The binder covers an exposed strand of a DUF922 domain-containing protein from Sphingomonas, along with the loop that follows it and a neighbouring patch where a tryptophan leads into a helix.

The target sequence: MMVGMVGLLLGAAIAAPDGGMAHSMRVDHRSGTVQSDYTADVRVTHQQVGTVGAGGRPSTLRCVWRAGLVVERQARHASGSTLARSFTHDAAIEGSRPGWCSAQKAAIAQEVARRDAVLQARLVQLAQEDHPVLHAEIDRMHGTTQAG

The starting minibinder: HFFEFEMDMTPRSERRVRRIFRVFRRFFFRNVSGRERRRLRRRLRRGRFSRDALRLLRRFYRYLRRNHPEFIEEFTKAQIYFFMYFFIYNYLQ

The predicted pose of the binder on its target:
């Protein structure tokens, strides 16, 4: 019932205590197999935007937001070595809402929470884009010298 | 658009915005009579609000320079004008 208590107060979407997402993959390398584990936290930033139109009338007041991912990668090589990397992706999803950012933060957080599948898909993409970086790290740590 | 403004909204910038709103609110209610407020509302309806609003904003800006100069260092003129203009516009709805 712990999820039910949180869900009753904040709705069902706010039961994730660490806000984290995870993705794991195995990378085969000639020096050995590597298990690569990615975790991510969602980071939301806000920008207050406004315009004044012709004649001096305010025409918009909007809160522009971006939800990015803060990613930690921990890879374990068959030898026991570990390969860590931290990186960010600044705008996995974006949006805006009318009004002051201070008044819109809860609604924005709910919208971000509703897009978990999009954010998870982005984490998978980032993990795949990390593959050549990880491969180069393995090469440096365990060498690429063939018979020589 | 005549002009635009942007401001990153962090907890620090939010506190600063709340502070200048408090100062402007006191200024507005002490210095703008009911008669002046009715005149501003009439001019808003006829599309002339910007001249009267700018005059009031210049009065406020002089007040800030004299009494709260830290705000001139913390905010651009465009930011001050936009926030206060939006307050006036919404108050007179």
């Amino acid at each position: 019932m712990m999820v039910g208590m949180v869900g009753l107060l904040l709705g069902a979407a706010i039961a994730a205590p660490d806000g984290g997402m995870a993705h794991s993959m195995r990378v085969d390398h000639r020096s050995g197999t590597v298990q690569s584990d990615y975790t991510a936290d969602v980071r939301v930033t806000h920008q207050q935007v406004g315009t004044v139109g012709a004649g001096g009338r305010p025409s918009t007041l909007r809160c522009v937001w971006r939800a990015g991912l803060v990613v930690e990668r921990q890879a374990r090589h068959a030898s026991g070595s570990t390969l860590a990397r931290s990186f960010t992706h600044d705008a996995a999803i974006e949006g805006s809402r009318p009004g002051w950012c201070s008044a819109q933060k809860a609604a924005i957080a709910q919208e971000v929470a509703r897009r978990d599948a999009v954010l998870q898909a982005r984490l998978v993409q980032l993990a795949q884009e990390d593959h050549p970086v990880l491969h180069a790290e393995i090469d440096r740590m365990h060498g690429t010298t063939q018979a020589g | 658009h005549f002009f635009e403004f942007e401001m990153d909204m962090t907890p620090r910038s939010e506190r600063r915005v709340r502070r200048i709103f408090r100062v402007f609110r006191r200024f507005f209610f002490r210095n703008v009579s009911g008669r002046e407020r009715r005149r501003l509302r009439r001019r808003l309806r006829r599309g002339r609000f910007s001249r009267d609003a700018l005059r009031l904003l210049r009065r406020f800006y002089r007040y800030l320079r004299r009494n709260h100069p830290e705000f001139i260092e913390e905010f651009t003129k465009a930011q001050i004008y936009f926030f206060m203009y939006f307050f006036i516009y919404n108050y007179l709805q």

All structures and binding effects here are computed, and none has been measured. At the start, the binder's first strand pairs with target residues His46 to Val52, while its first and fifth helices reach target Trp100. Residues belong to the binder unless marked as the target's.

## Positions 9, 29 and 50

What follows from changing methionine 9 to serine, phenylalanine 29 to arginine and serine 50 to phenylalanine?

A large predicted loss. Met9 originally rests against target His46, Gln48 and Cys101, Ser50 hydrogen-bonds to the backbone of target Gly55, and Phe29 makes no lasting contact. The variant cannot be placed reliably, so the cause is unclear, and the starting design remains the running best.

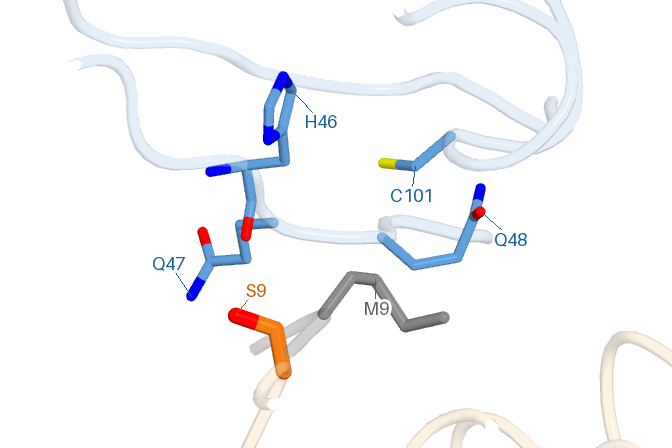
Methionine 9 to serine is overlaid on the earlier pose, with the old side chain gray, the new one orange and target His46, Gln48 and Cys101 blue. Throughout, dashed lines are the polar contacts of just the one model drawn; the text goes by what most predictions agree on, which may be fewer bonds.

## Positions 2, 6 and 7

How does the first strand take phenylalanine 2 to glutamate, glutamate 6 to serine and methionine 7 to tyrosine?

These are predicted to impair binding and are dropped. Beforehand, Phe2 grazes target Val52 to Ala54, Glu6 hydrogen-bonds to target Gln47, and Met7 pairs its backbone with target Gln48. The new contacts are uncertain.

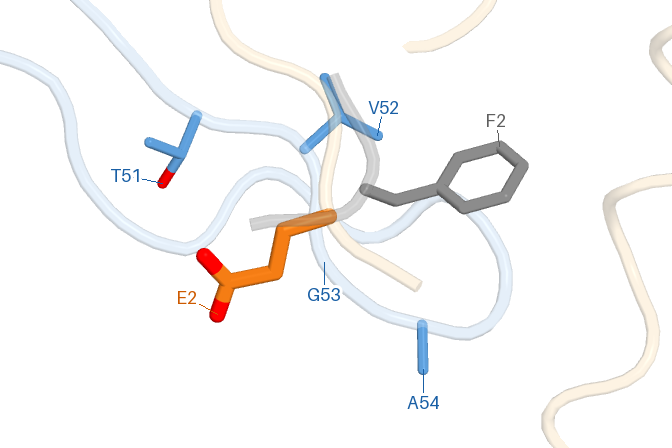
Phenylalanine 2 to glutamate appears beside target Thr51 to Ala54.

## Positions 6, 7 and 9

What if glutamate 6 to serine and methionine 7 to tyrosine come with methionine 9 to serine?

This is a predicted gain and becomes the running best. Ser6 keeps the bond to target Gln47 and adds contact with target Val49, while Tyr7 now lies against target Gln48. Ser9 retains target His46 and Cys101 but leaves Gln48, and Asp8 loses its bond to target Gln47. Each substitution has already appeared in a losing variant, so context matters: perhaps the small serine makes room for the tyrosine ring.

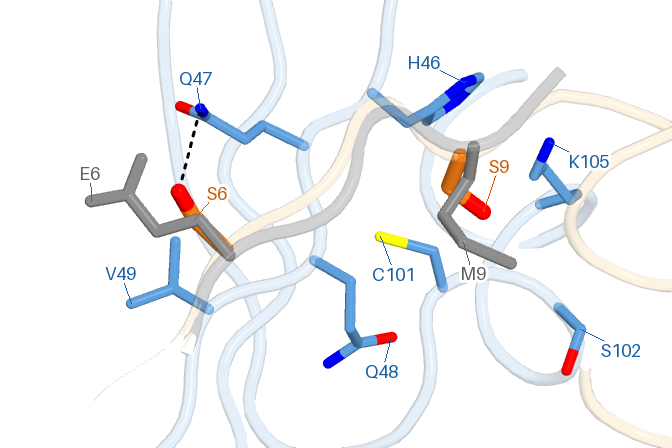
Methionine 9 to serine and glutamate 6 to serine appear with target His46, Gln47, Val49 and Cys101.

## Positions 6, 14 and 89

What comes of serine 6 to phenylalanine, glutamate 14 to alanine and tyrosine 89 to alanine?

The set is predicted to be severely damaging, with no dependable binding arrangement. It removes side chains that hydrogen-bond to target Gln47 (Ser6), form a salt bridge with target Lys105 (Glu14) and bond to the backbone of target Arg57 (Tyr89). Losing these polar links plausibly contributes.

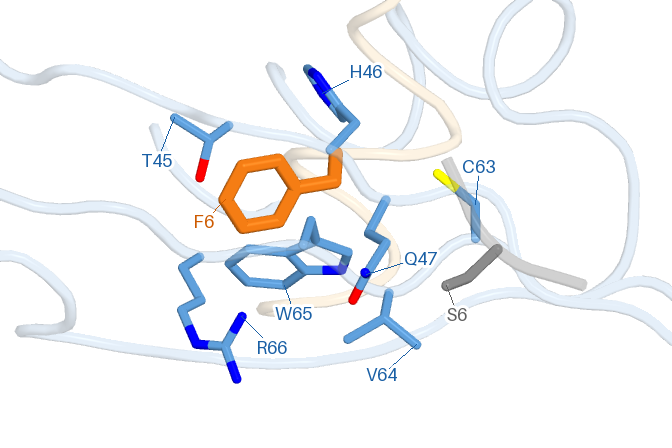
Serine 6 to phenylalanine is overlaid on the earlier pose near target His46, Gln47 and Trp65.

## Positions 3 and 90

Do phenylalanine 3 to leucine and asparagine 90 to glutamine alter binding?

They are predicted to be tolerated, but bring no advantage and are not kept. Leu3 preserves the backbone hydrogen bond to target Val52, which needs no aromatic ring, and Gln90 gives up only a faint contact with target Ser59.

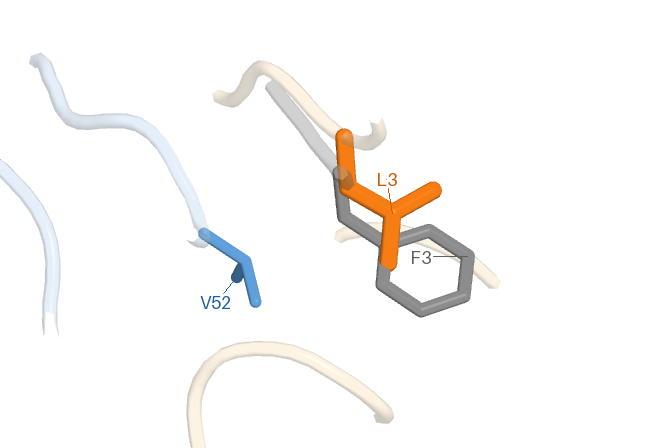
Phenylalanine 3 to leucine is shown with target Val52.

## Positions 9 and 44

What about serine 9 to glutamate with leucine 44 to histidine?

The predicted loss is large, and the binder's placement becomes uncertain. Ser9 nestles against target His46 and Cys101, whereas Leu44 only brushes target Gly55. A longer side chain at position 9 is therefore the likelier cause.

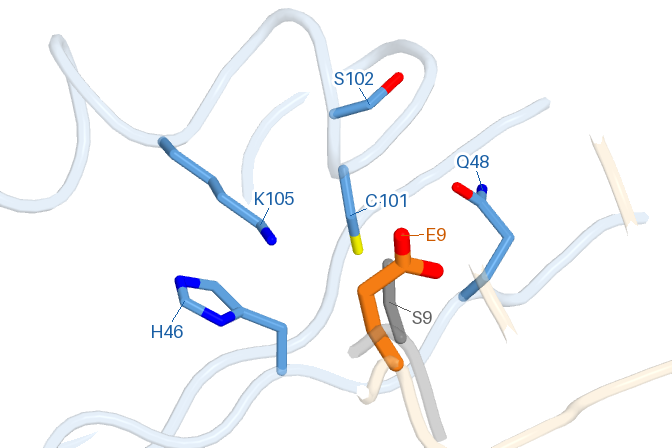
Serine 9 to glutamate appears with target His46, Cys101 and Lys105.

## Positions 2 and 9

How do phenylalanine 2 to tyrosine and serine 9 to lysine fare?

They are predicted to impair binding greatly, leaving no trustworthy model of the complex. Tyrosine adds just a hydroxyl to the ring that meets target Thr51. Lysine is the bigger change, and since variants with either charge at position 9 lose, crowding near target His46 may be the problem.

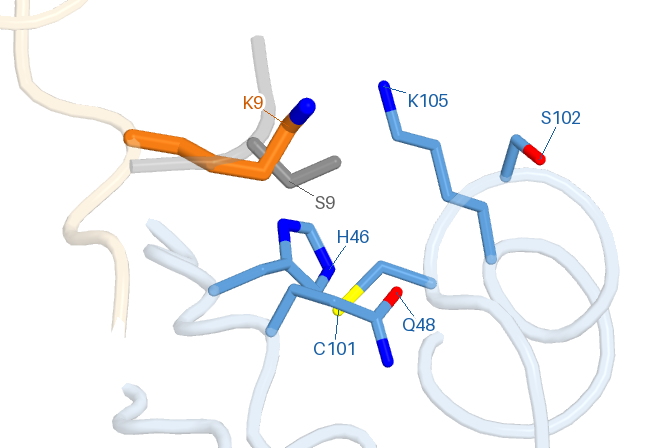
Serine 9 to lysine is shown near target His46, Cys101 and Lys105.

## Positions 7, 47 and 85

What is the effect of tyrosine 7 to threonine, glycine 47 to phenylalanine and tyrosine 85 to glutamate?

A heavy predicted loss. The rings touching target Gln48 (Tyr7) and Val52 (Tyr85) disappear, and a flexible loop glycine near target Ala54 and Gly55 becomes bulky. Any of these could matter, and the variant's own contacts are unresolved.

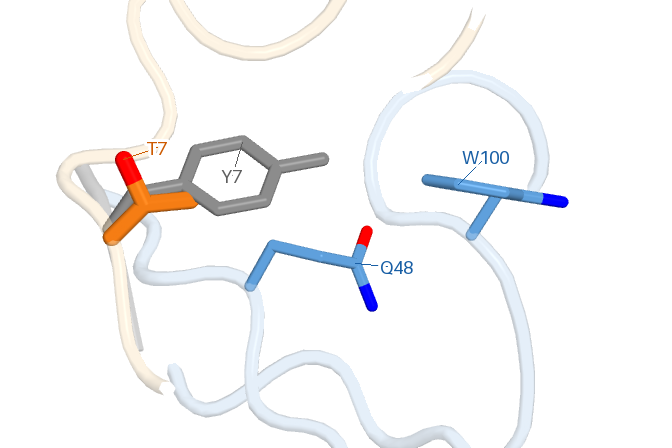
Tyrosine 7 to threonine appears with target Gln48 and Trp100.

## Positions 5, 9 and 82

Where do phenylalanine 5 to methionine, serine 9 to leucine and phenylalanine 82 to tyrosine lead?

To a large predicted loss, without a reliable placement. In the running best, Phe5 covers target Gln48 to Gly50 and Leu61, Ser9 meets target His46 and Cys101, and Phe82 lies over target Thr51 and Val52. All sit in the interface, so none can be singled out.

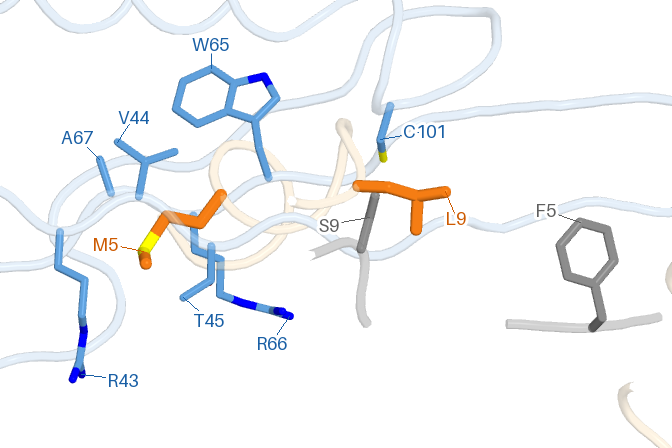
Phenylalanine 5 to methionine and serine 9 to leucine are overlaid on the earlier pose near target Val44, Trp65 and Cys101.

## Positions 8, 44 and 46

How does binding respond to aspartate 8 to proline, leucine 44 to glutamate and arginine 46 to glutamate?

It is predicted to be essentially unchanged, and the running best stays. Pro8 skims target His46 and Gln47 as aspartate does, while the second-helix substitutions give up only glancing contact with target Gly55. These positions seem peripheral.

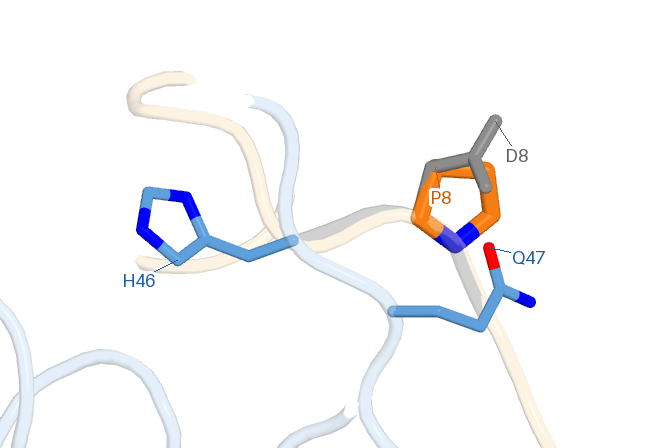
Aspartate 8 to proline is shown beside target His46 and Gln47.

## Positions 1, 7 and 82

What happens with histidine 1 to tyrosine, tyrosine 7 to proline and phenylalanine 82 to leucine?

They are predicted to be highly damaging, and no clear binding mode emerges. His1 and Tyr7 normally make backbone hydrogen bonds to target Ala54 and Gln48, and Phe82 touches target Thr51 and Val52. Proline lacks an amide hydrogen, so disrupted strand pairing is a reasonable suspicion.

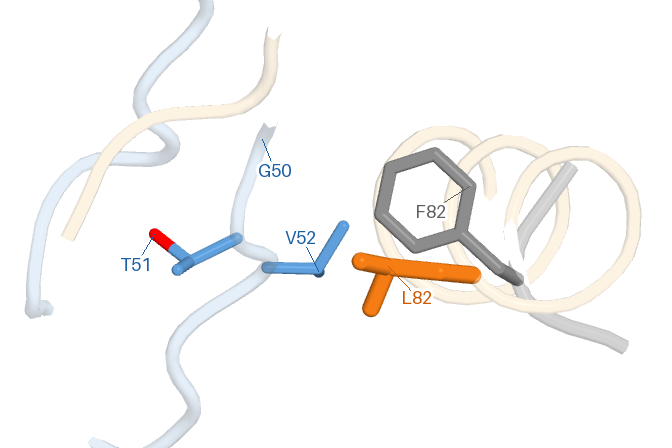
Phenylalanine 82 to leucine is overlaid on the earlier pose beside target Gly50 to Val52.

## Positions 2, 9 and 14

What do phenylalanine 2 to arginine, serine 9 to phenylalanine and glutamate 14 to tryptophan bring?

A steep predicted loss, with the binder's position in doubt. The ring against target Thr51 goes, position 9 grows beside target His46, and tryptophan cannot replace Glu14's salt bridge to target Lys105. Each may contribute.

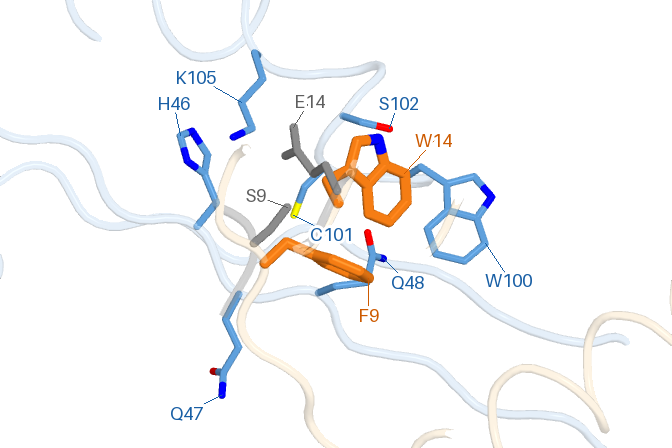
Serine 9 to phenylalanine and glutamate 14 to tryptophan are overlaid on the earlier pose near target His46, Cys101 and Lys105.

## Positions 9, 57 and 86

How do serine 9 to tyrosine, leucine 57 to tyrosine and phenylalanine 86 to asparagine turn out?

They are predicted to impair binding sharply. Tyr9 additionally reaches target Ser102 and Lys105, and position 57 stays outside the interface. Asn86 hydrogen-bonds to target Trp100 but abandons Phe86's contacts with target Val52, Ser59 and Leu61, and Phe5 also leaves that leucine. Uncovering this largely hydrophobic patch may outweigh the added contacts.

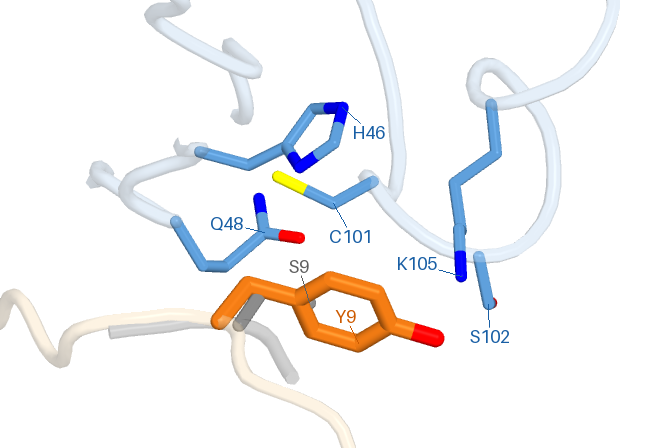
Serine 9 to tyrosine appears with target His46, Cys101, Ser102 and Lys105.

## Positions 16 and 89

What results from arginine 16 to methionine and tyrosine 89 to aspartate?

The pair is predicted to be advantageous and joins the running best. On the fifth helix, position 89 trades a hydrogen bond to the backbone of target Arg57 for one to target Ser59, a suitable partner for a short carboxylate. Position 16 has no persistent target contact either way, so Asp89 is the likelier contributor, though it is not tested alone.

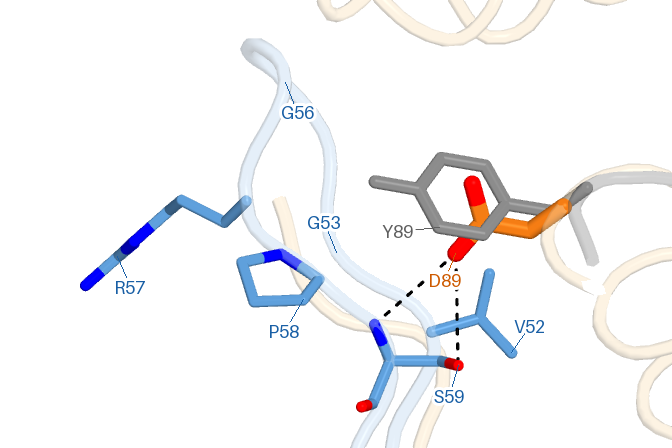
Tyrosine 89 to aspartate is shown with target Arg57, Pro58 and Ser59.

## Positions 3, 8 and 86

What of phenylalanine 3 to leucine, aspartate 8 to proline and phenylalanine 86 to methionine?

This variant is a predicted loss. Met86 loses target Trp100 and only grazes target Ser59 and Leu61, Leu3 now loses its backbone bond to target Val52, and Pro8 remains marginal. Leu3 and Pro8 are tolerated in earlier variants, which casts suspicion on the missing ring at 86.

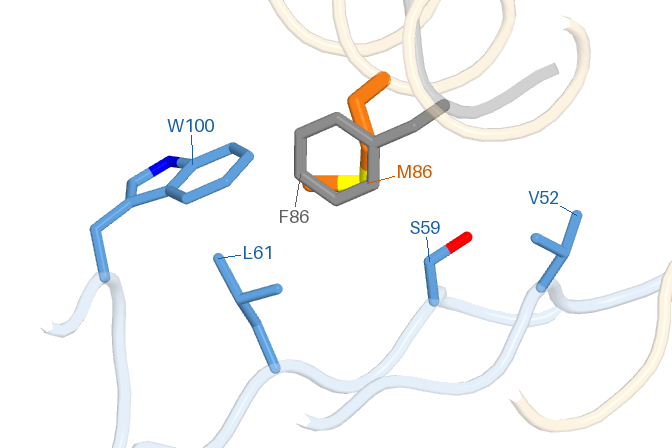
Phenylalanine 86 to methionine appears with target Val52, Ser59, Leu61 and Trp100.

## Positions 2, 17 and 82

Where do phenylalanine 2 to tyrosine, valine 17 to isoleucine and phenylalanine 82 to leucine leave the design?

They are predicted to improve binding and are kept. Tyr2 holds target Thr51 and Gly53 but releases target Arg57, Ile17 stays against target Trp100, and Leu82 retreats from target Gly50 and Thr51, just brushing Val52. Glu4 gains target Val49, while Ser6 loses its hydrogen bond to target Gln47. These contacts do not readily explain the gain.

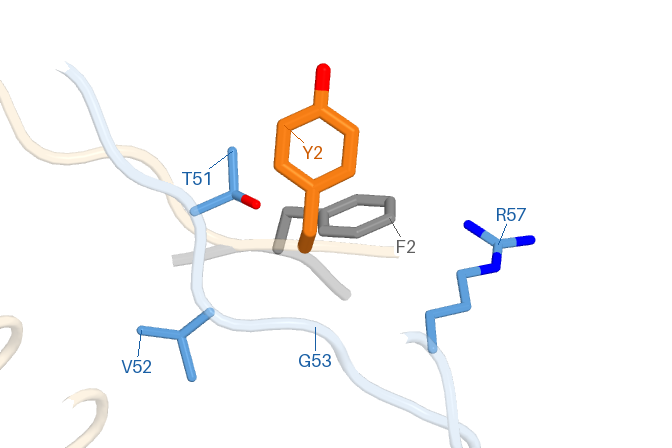
Phenylalanine 2 to tyrosine is shown with target Thr51, Gly53 and Arg57.

## What the target favors

This last variant is the best overall, a large predicted gain over the start. It carries Tyr2, Ser6, Tyr7, Ser9, Met16, Ile17, Leu82 and Asp89.

Its sequence: HYFEFSYDSTPRSERMIRRIFRVFRRFFFRNVSGRERRRLRRRLRRGRFSRDALRLLRRFYRYLRRNHPEFIEEFTKAQIYLFMYFFIDNYLQ

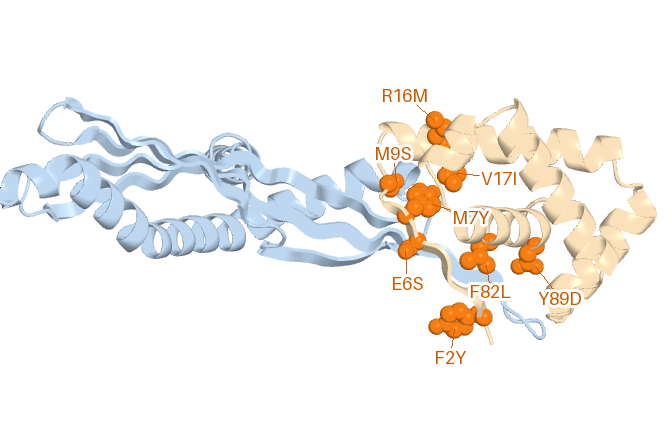
The final complex shows the target in pale blue and the binder in pale orange, with side chains that differ from the start as orange spheres.

The predictions favor backbone pairing from positions 1, 3, 5, 7 and 9 to target His46 through Ala54, with aromatic rings at 5 and 7 and small serines at 6 and 9. They favor hydrophobic Ile17 and Phe21 against target Trp100, Tyr85 against target Val52, and a phenylalanine at 86 spanning both and target Leu61. Acidic side chains suit 14 and 89, facing target Lys105 and Ser59.

They argue against enlarging Ser9, putting proline at 7, removing the charge at 14 or giving up the ring at 86. Each of these lessons is inferred from substitutions made in combination.